Side chains at the interface of a minibinder and MaiA

Our starting design is a 65-residue minibinder that rests a helix, a loop and a strand against a mostly helical surface of its target, the GST C-terminal domain of the maleylacetoacetate isomerase MaiA from Aspergillus fumigatus.

Starting design: SNILEIFVNIKDIDGFSDPKDLEKLFMIRYMIQDMKETGYKEVDEVFLIVRDKNGEERTVRIRLN

Target: NPEARAVVRTLVDIMSCDVQPVTNLRILKRVAPFGVDRAAWSKDLIEDGFRAYEAIAAKSAGLFSVGDSITMADVCLLPAVWGAERAGVKVEKFPTIYRVAQRLEEEDAVKRAHWRTQPDTPE

Co-folded model of the target and the binder:
Amino acid sequence: NPEARAVVRTLVDIMSCDVQPVTNLRILKRVAPFGVDRAAWSKDLIEDGFRAYEAIAAKSAGLFSVGDSITMADVCLLPAVWGAERAGVKVEKFPTIYRVAQRLEEEDAVKRAHWRTQPDTPE
Amino acid sequence: SNILEIFVNIKDIDGFSDPKDLEKLFMIRYMIQDMKETGYKEVDEVFLIVRDKNGEERTVRIRLN
């Protein structure tokens, strides 16, 4: 579904701040209007990106960001939600993002991936 | 600036038919997020380049600094 693929690409770009490659001026032009050329970790910048993602995902989402199947948009979203929470962002302000993130946490592949990245507990 | 490129080959980027591909991608994305939050100062940006067997490619750029 080409329309769904385009939405997925747009959502990925929003979450990734994907800019340039040294080799891809087209991507640079796509992210410049979103103001993503600075330190992307500040709470305000995270919330701006989430606001843009939410506006699109509110129209495209089913169980996940685009329809009922996991896409690259979801792969990009969930770790960003994790980082946003640690930066103090109230993710429930973005209801579609919040719902999709909670649903993704139920997936076995996500649980296994997250477990493997957890620091060891103290002995 | 210092750029790290990570290349990942998967079976099907549009359908994720192999659940091991999802596990691998989420693991890599979480690892990149951890680098970002711990202040891994030697790398400014990560380019995650995901390719499938059909030649489809997605590039995800994550700024660390």

The binder's first helix lays F26 and Y30 across a largely nonpolar patch that includes target V75, L78, P79 and W82. On either side, binder E23 and E37 form salt bridges with target R112 and R86, respectively. The binder's loop residue F16 meets target I70, T71 and M72, while its third strand runs past target R9, C17 and C76.

Every structure here, and every gain, loss or tie in binding, is estimated by computation rather than measured. Each design is made from the best one so far, called the reference, and compared with it. Swaps are always in the binder.

1. I62, on the third strand, only grazes target S16. Briefly, what does I62T do to binding? Prediction: It improves it greatly. Threonine stays just as marginal against S16, while binder N65 gains contact with target R26 and binder R29 loses its hydrogen bond to the backbone of target C76. A smaller, more polar residue may suit this spot, but the contacts do not explain so large a gain. This design becomes the reference.

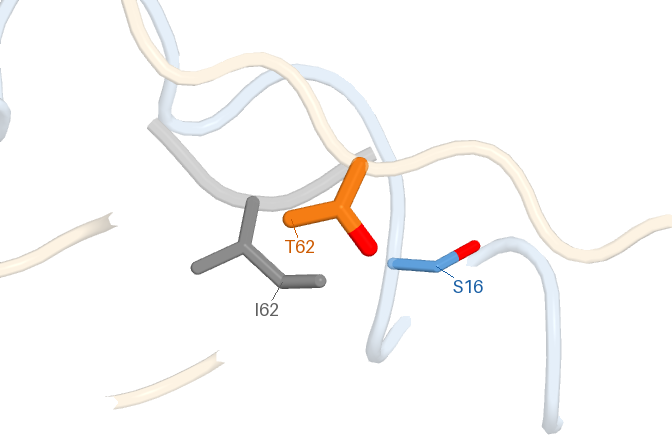
I62T beside target S16, with the old side chain in gray, the new one in orange and the target in blue. Dashes in these pictures mark polar contacts in a single prediction; the discussion ignores those that don't recur across predictions.

2. K41 sits in a loop and has no lasting contact with the target. Can the K41E design out-bind the reference? Prediction: No, it roughly ties. Glutamate finds no steady partner either, and binder N65 parts from target R26. Reversing the charge probably matters little because the position lies outside the interface. K41 stays.

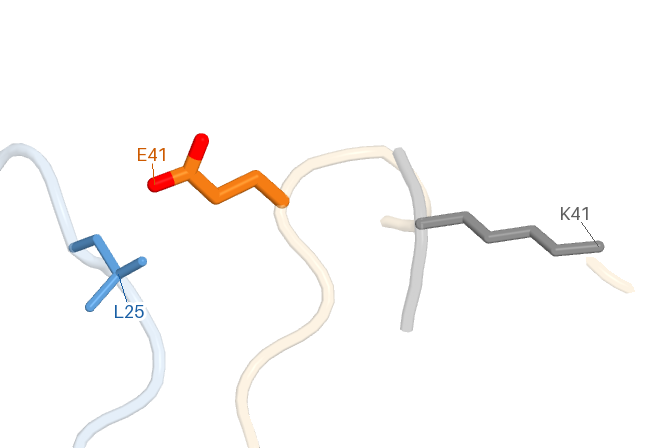
K41E near target L25, with the old binder overlaid on the new pose.

3. In the reference, the helix residue Y30 leans against target W82 and T117. How does Y30H affect this binder? Prediction: It probably underperforms the reference by a wide margin. Histidine holds no steady contact and the binder shifts, losing the salt bridge from its E23 to target R116 and the contact from its V60 to target C76. The smaller, more polar ring seems unable to anchor this part of the helix. Y30 stays.

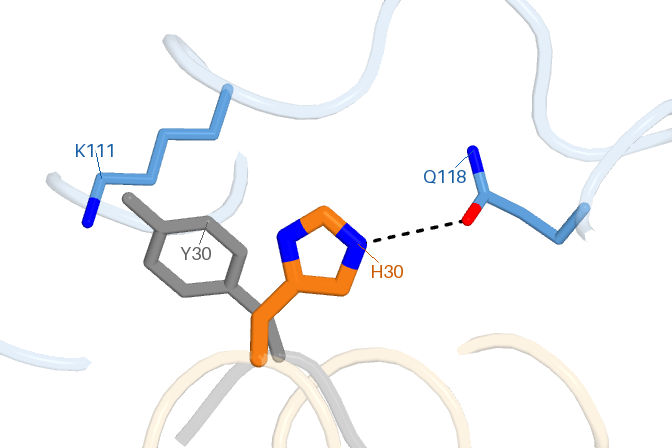
Y30H with target K111 and Q118, the old binder overlaid on the new pose.

4. Return to K41, the loop residue with no regular partner on the target. What does K41Q mean for binding? Prediction: Essentially no effect. Glutamine is equally unengaged, and the reference is unchanged. Positive, negative and neutral side chains all fare alike here. Binder N65 again leaves target R26 at no evident cost, which suggests that this contact contributes little.

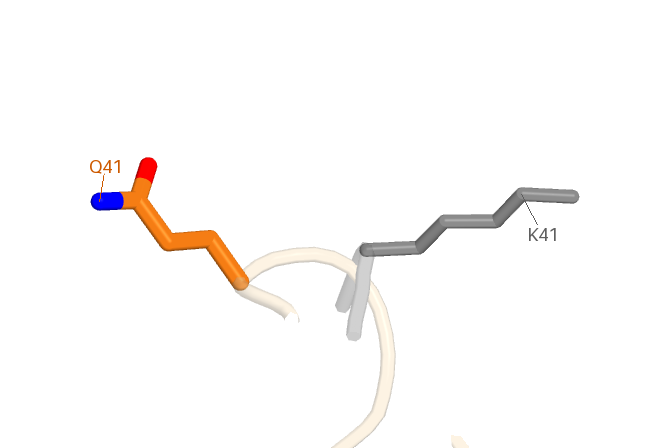
K41Q, with no target residue near enough to be drawn.

5. On the helix, M27 touches target A113 and R116, and Q33 touches target P79. Can a design with both M27E and Q33W out-bind the reference? Prediction: No, it falls far short. E27 keeps R116 but loses A113, W33 meets target G83 in place of P79, and binder V60 comes away from target V12. A charge beside nonpolar A113 could be costly, as could the bulk of tryptophan, and this pair cannot separate the two. Neither swap is kept.

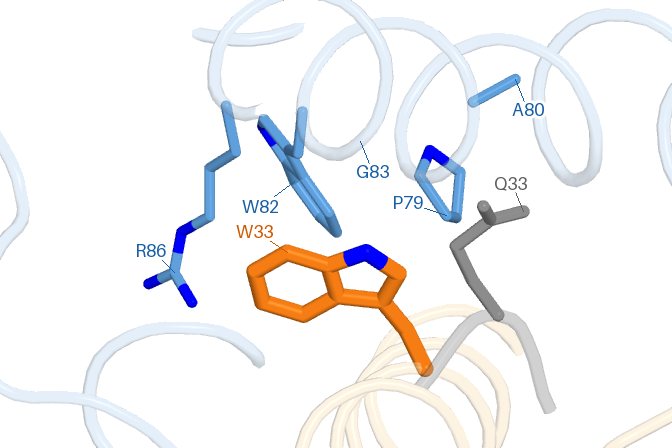
Q33W among target P79, A80, W82, G83 and R86.

6. The helix residue E23 lies against target A109, R112 and A113 and forms salt bridges with R112 and R116. How does E23A compare with the reference? Prediction: It probably underperforms. Alanine retains only A109, and both salt bridges disappear. Binder F16 also loses target I70, and binder M27 loses target R116. Glutamate likely offers both the reach and the charge that these arginines favor, and it stays.

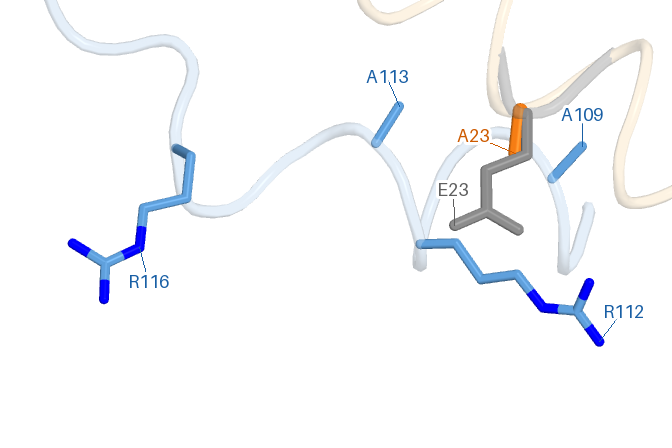
E23A facing target A109, R112, A113 and R116.

7. Along the helix, Y30 contacts target W82 and T117, while Q33 contacts target P79. What do Y30M and Q33W together do to binding? Prediction: They impair it severely. Yet M30 reaches target W82, A113 and H114, W33 covers target P79, A80 and G83, and binder R29 regains its hydrogen bond to the backbone of target C76. These contacts do not explain the drop. Losing the ring at 30 or crowding the surface at 33 might, but neither swap is tested alone. Both are dropped.

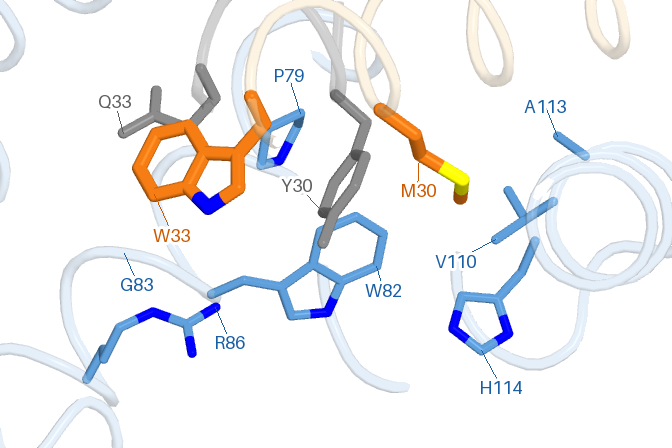
Y30M and Q33W with target P79, W82, G83, R86, V110, A113 and H114.

8. M27 extends from the helix to target A113 and R116. Can the M27L design bind more tightly than the reference? Prediction: No, it falls short. Leucine holds R116 but misses A113, although binder Q33 picks up target W82. Both side chains are hydrophobic, so shape is the likely difference: unbranched, flexible methionine may reach where leucine cannot. M27 stays.

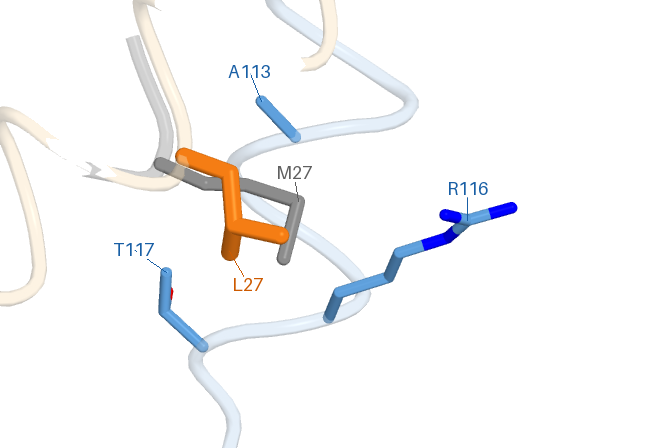
M27L beside target A113, R116 and T117.

9. R63, on the third strand, rests against target Q20. In brief, how does R63Q change binding? Prediction: It improves it. Glutamine itself only brushes target S16, but on the binder's helix Y30 gains target L78 and Q33 gains target W82. Binder R58 also no longer sits close to the like charge of target R5. The benefit may therefore be indirect, through better seating of the binder. This design, carrying I62T and R63Q, becomes the reference.

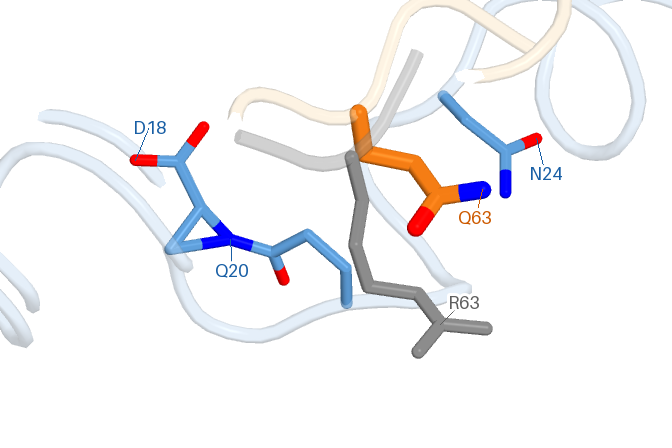
R63Q with target D18, Q20 and N24.

10. The helix residue R29 lies across target V75 and P79. Can the R29V design out-bind the reference? Prediction: No, it comes out weaker. Valine touches the same residues, and binder R58 gains target M72, but binder Q33 loses target G83 and binder V60 loses target V12. Valine's short, branched side chain is less suited to a helix, which may disturb the fit of other positions. R29 stays.

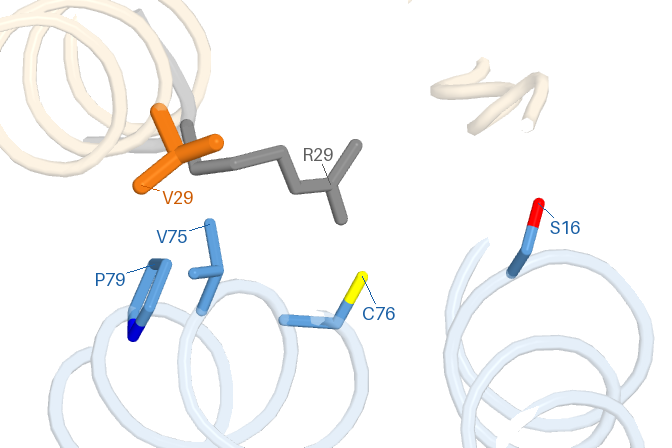
R29V near target S16, V75, C76 and P79.

11. F26 projects from the helix into a site formed by target D74, V75, L78 and V110. How does the binder fare with F26M? Prediction: It probably does far worse than the reference. The binder adopts a different pose, in which methionine merely skims target W115. A flexible chain apparently cannot replace the broad, rigid ring that seats the helix on this mostly hydrophobic site. F26 stays.

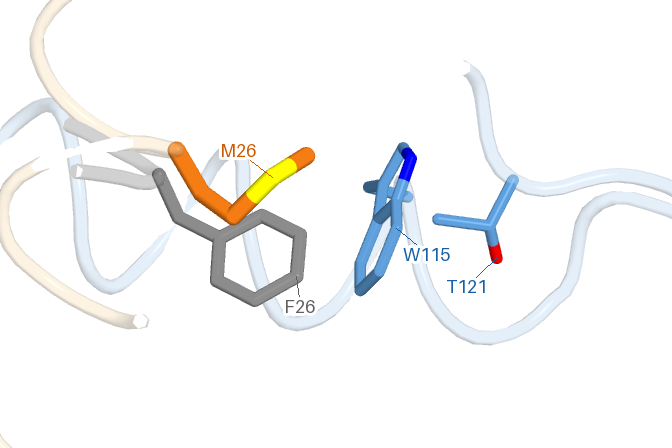
F26M with target W115 and T121, the old binder overlaid on the new pose.

12. R61, on the third strand, makes a backbone hydrogen bond with target S16. What does R61S do to binding? Prediction: It impairs it. The bond is lost, and serine makes only glancing contact with target S16 and Q20, although binder T62 now meets Q20. Arginine may help hold the strand where that bond can form, since even backbone interactions can depend on side chains. R61 stays.

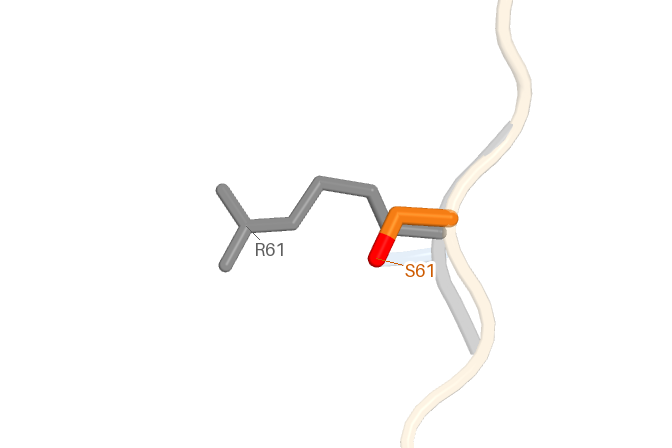
R61S, with no target residue within drawing range.

13. L25, on the helix, is only just in touch with target M72 and V75. Can the L25M design beat the reference? Prediction: No, it falls short. Methionine settles more fully against both residues, and binder F16 gains target V75. However, binder F16, Y30 and Q33 lose target I70, L78 and W82, respectively. A closer fit at one spot seems to come at a cost elsewhere. L25 stays.

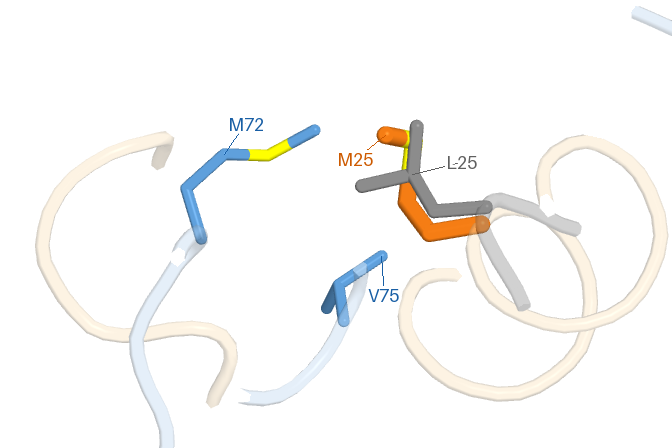
L25M beside target M72 and V75.

14. On the helix, E23 contacts target A109, R112 and A113 and pairs with the charges of R112 and R116, while F26 sits among target D74, V75, L78 and V110. How do E23V and F26L together compare with the reference? Prediction: They probably underperform it. V23 keeps the packing but forms no salt bridges. L26 trades D74 for A113, and binder Y30 loses target L78. The missing charge, the missing ring or both could be responsible. Neither swap is kept.

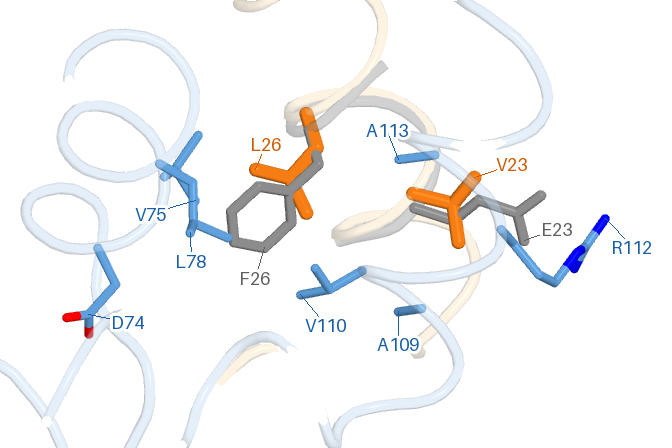
E23V and F26L with target D74, V75, L78, A109, V110, R112 and A113.

15. The loop residue F16 lies along target I70, T71 and M72, and R58, on the third strand, sits near the like charge of target R9. What do F16I and R58M do to binding? Prediction: They improve it. I16 keeps the loop's contacts and adds a backbone-to-backbone hydrogen bond with I70. M58 nestles against target R9, V12 and M72, and binder L25 closes onto target M72 and V75. Relief of repulsion and a better seated loop are both plausible causes, so neither swap takes sole credit. Both join the reference.

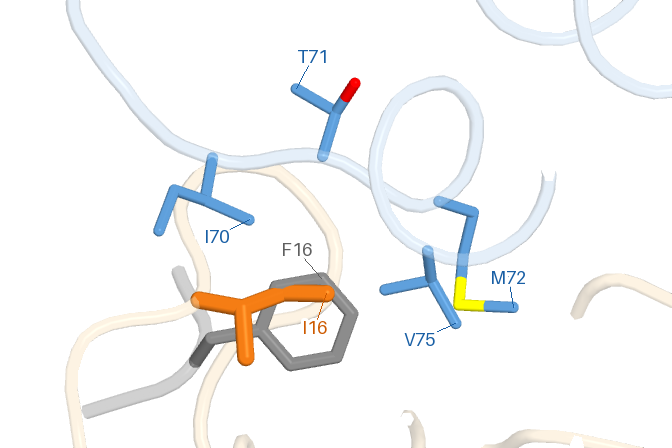
F16I alongside target I70, T71, M72 and V75.

16. On the helix, L22 touches target I70 and A109, and Q33 touches target P79. Can a design with L22F and Q33H out-bind the reference? Prediction: No, it falls far behind. F22 spreads onto target V75, E107 and V110 as well, and H33 adds target A80. Meanwhile, binder D14 loses target R5, binder E23 its salt bridge to target R116, and binder F26 its contact with target D74. Either new ring may push established contacts out of place. Both swaps are dropped.

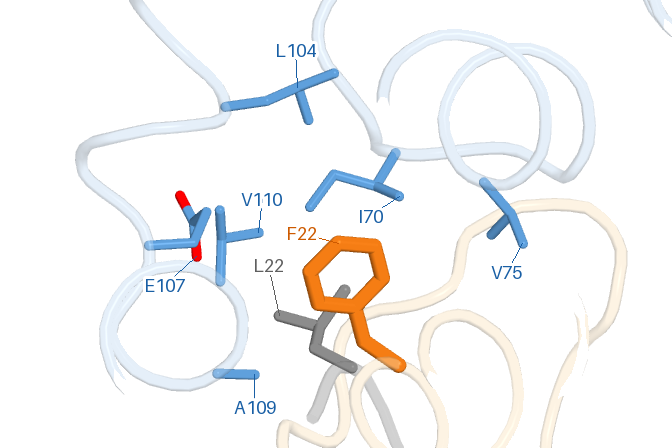
L22F among target I70, V75, L104, E107, A109 and V110.

17. L48, on the second strand, has only a faint contact with target M72. How does L48H affect this binder? Prediction: It probably matches the reference. Histidine is just as loosely associated with M72, and binder Y30 loses target L78. The position seems too peripheral for the change in polarity to matter much. L48 stays.

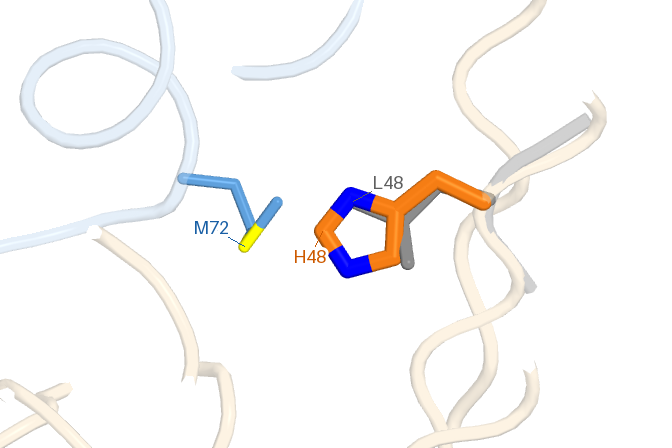
L48H near target M72.

18. The helix residue Y30 now spans target L78, P79, W82, A113, H114 and T117. Briefly, what does Y30F do to binding? Prediction: It has no appreciable effect. Phenylalanine gives up L78 and T117 but keeps the rest, and binder M58 gains target V8. Set beside Y30H, this suggests that a large hydrophobic ring matters and its hydroxyl is dispensable. The reference stands.

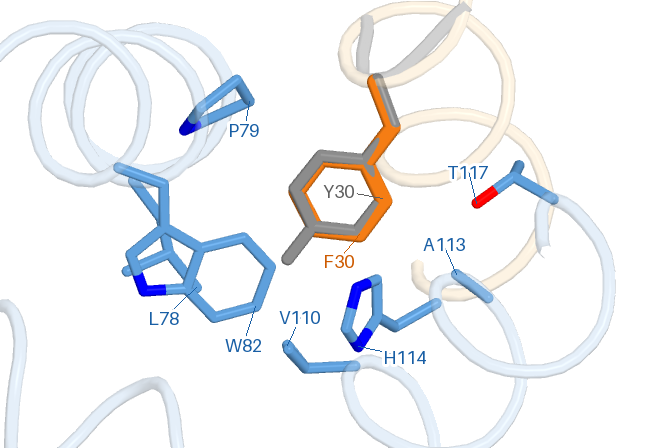
Y30F among target L78, P79, W82, V110, A113, H114 and T117.

The best design overall is design 15, which carries F16I, R58M, I62T and R63Q and is predicted to bind far better than the start, with a confidently modelled interface.

Its sequence: SNILEIFVNIKDIDGISDPKDLEKLFMIRYMIQDMKETGYKEVDEVFLIVRDKNGEEMTVRTQLN

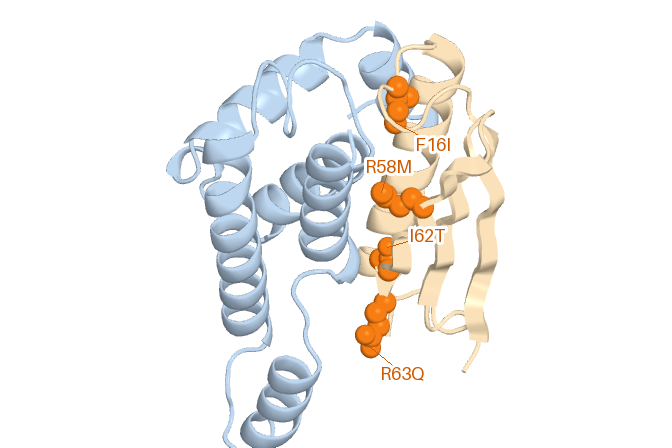
The final complex, with the target in pale blue, the binder in pale orange and the side chains that differ from the start as orange spheres.

So what does this target want from a binder? The predictions favor a helix anchored by aromatic rings: phenylalanine at 26 against target V75, L78 and V110, and tyrosine or phenylalanine at 30 against target P79, W82 and H114. Around these, they favor glutamate at 23 to pair with target R112 and R116, methionine at 27 to reach target A113, leucine at 25 and arginine at 29.

Beyond the helix, they favor isoleucine at 16 along target I70 to M72 together with uncharged methionine at 58 beside target R9, a combination tested only as a pair. On the third strand they prefer arginine at 61, threonine at 62 and glutamine at 63, though the last two make little direct contact. Binder positions 41 and 48 tolerate the swaps tried.

The predictions argue against methionine at 26, histidine at 30 and removing the charge at 23. They also counsel caution with rings at 22 and 33, which appear only in paired swaps that fare much worse. Extra contact at one position is no assurance of better predicted binding, especially when the anchors loosen elsewhere.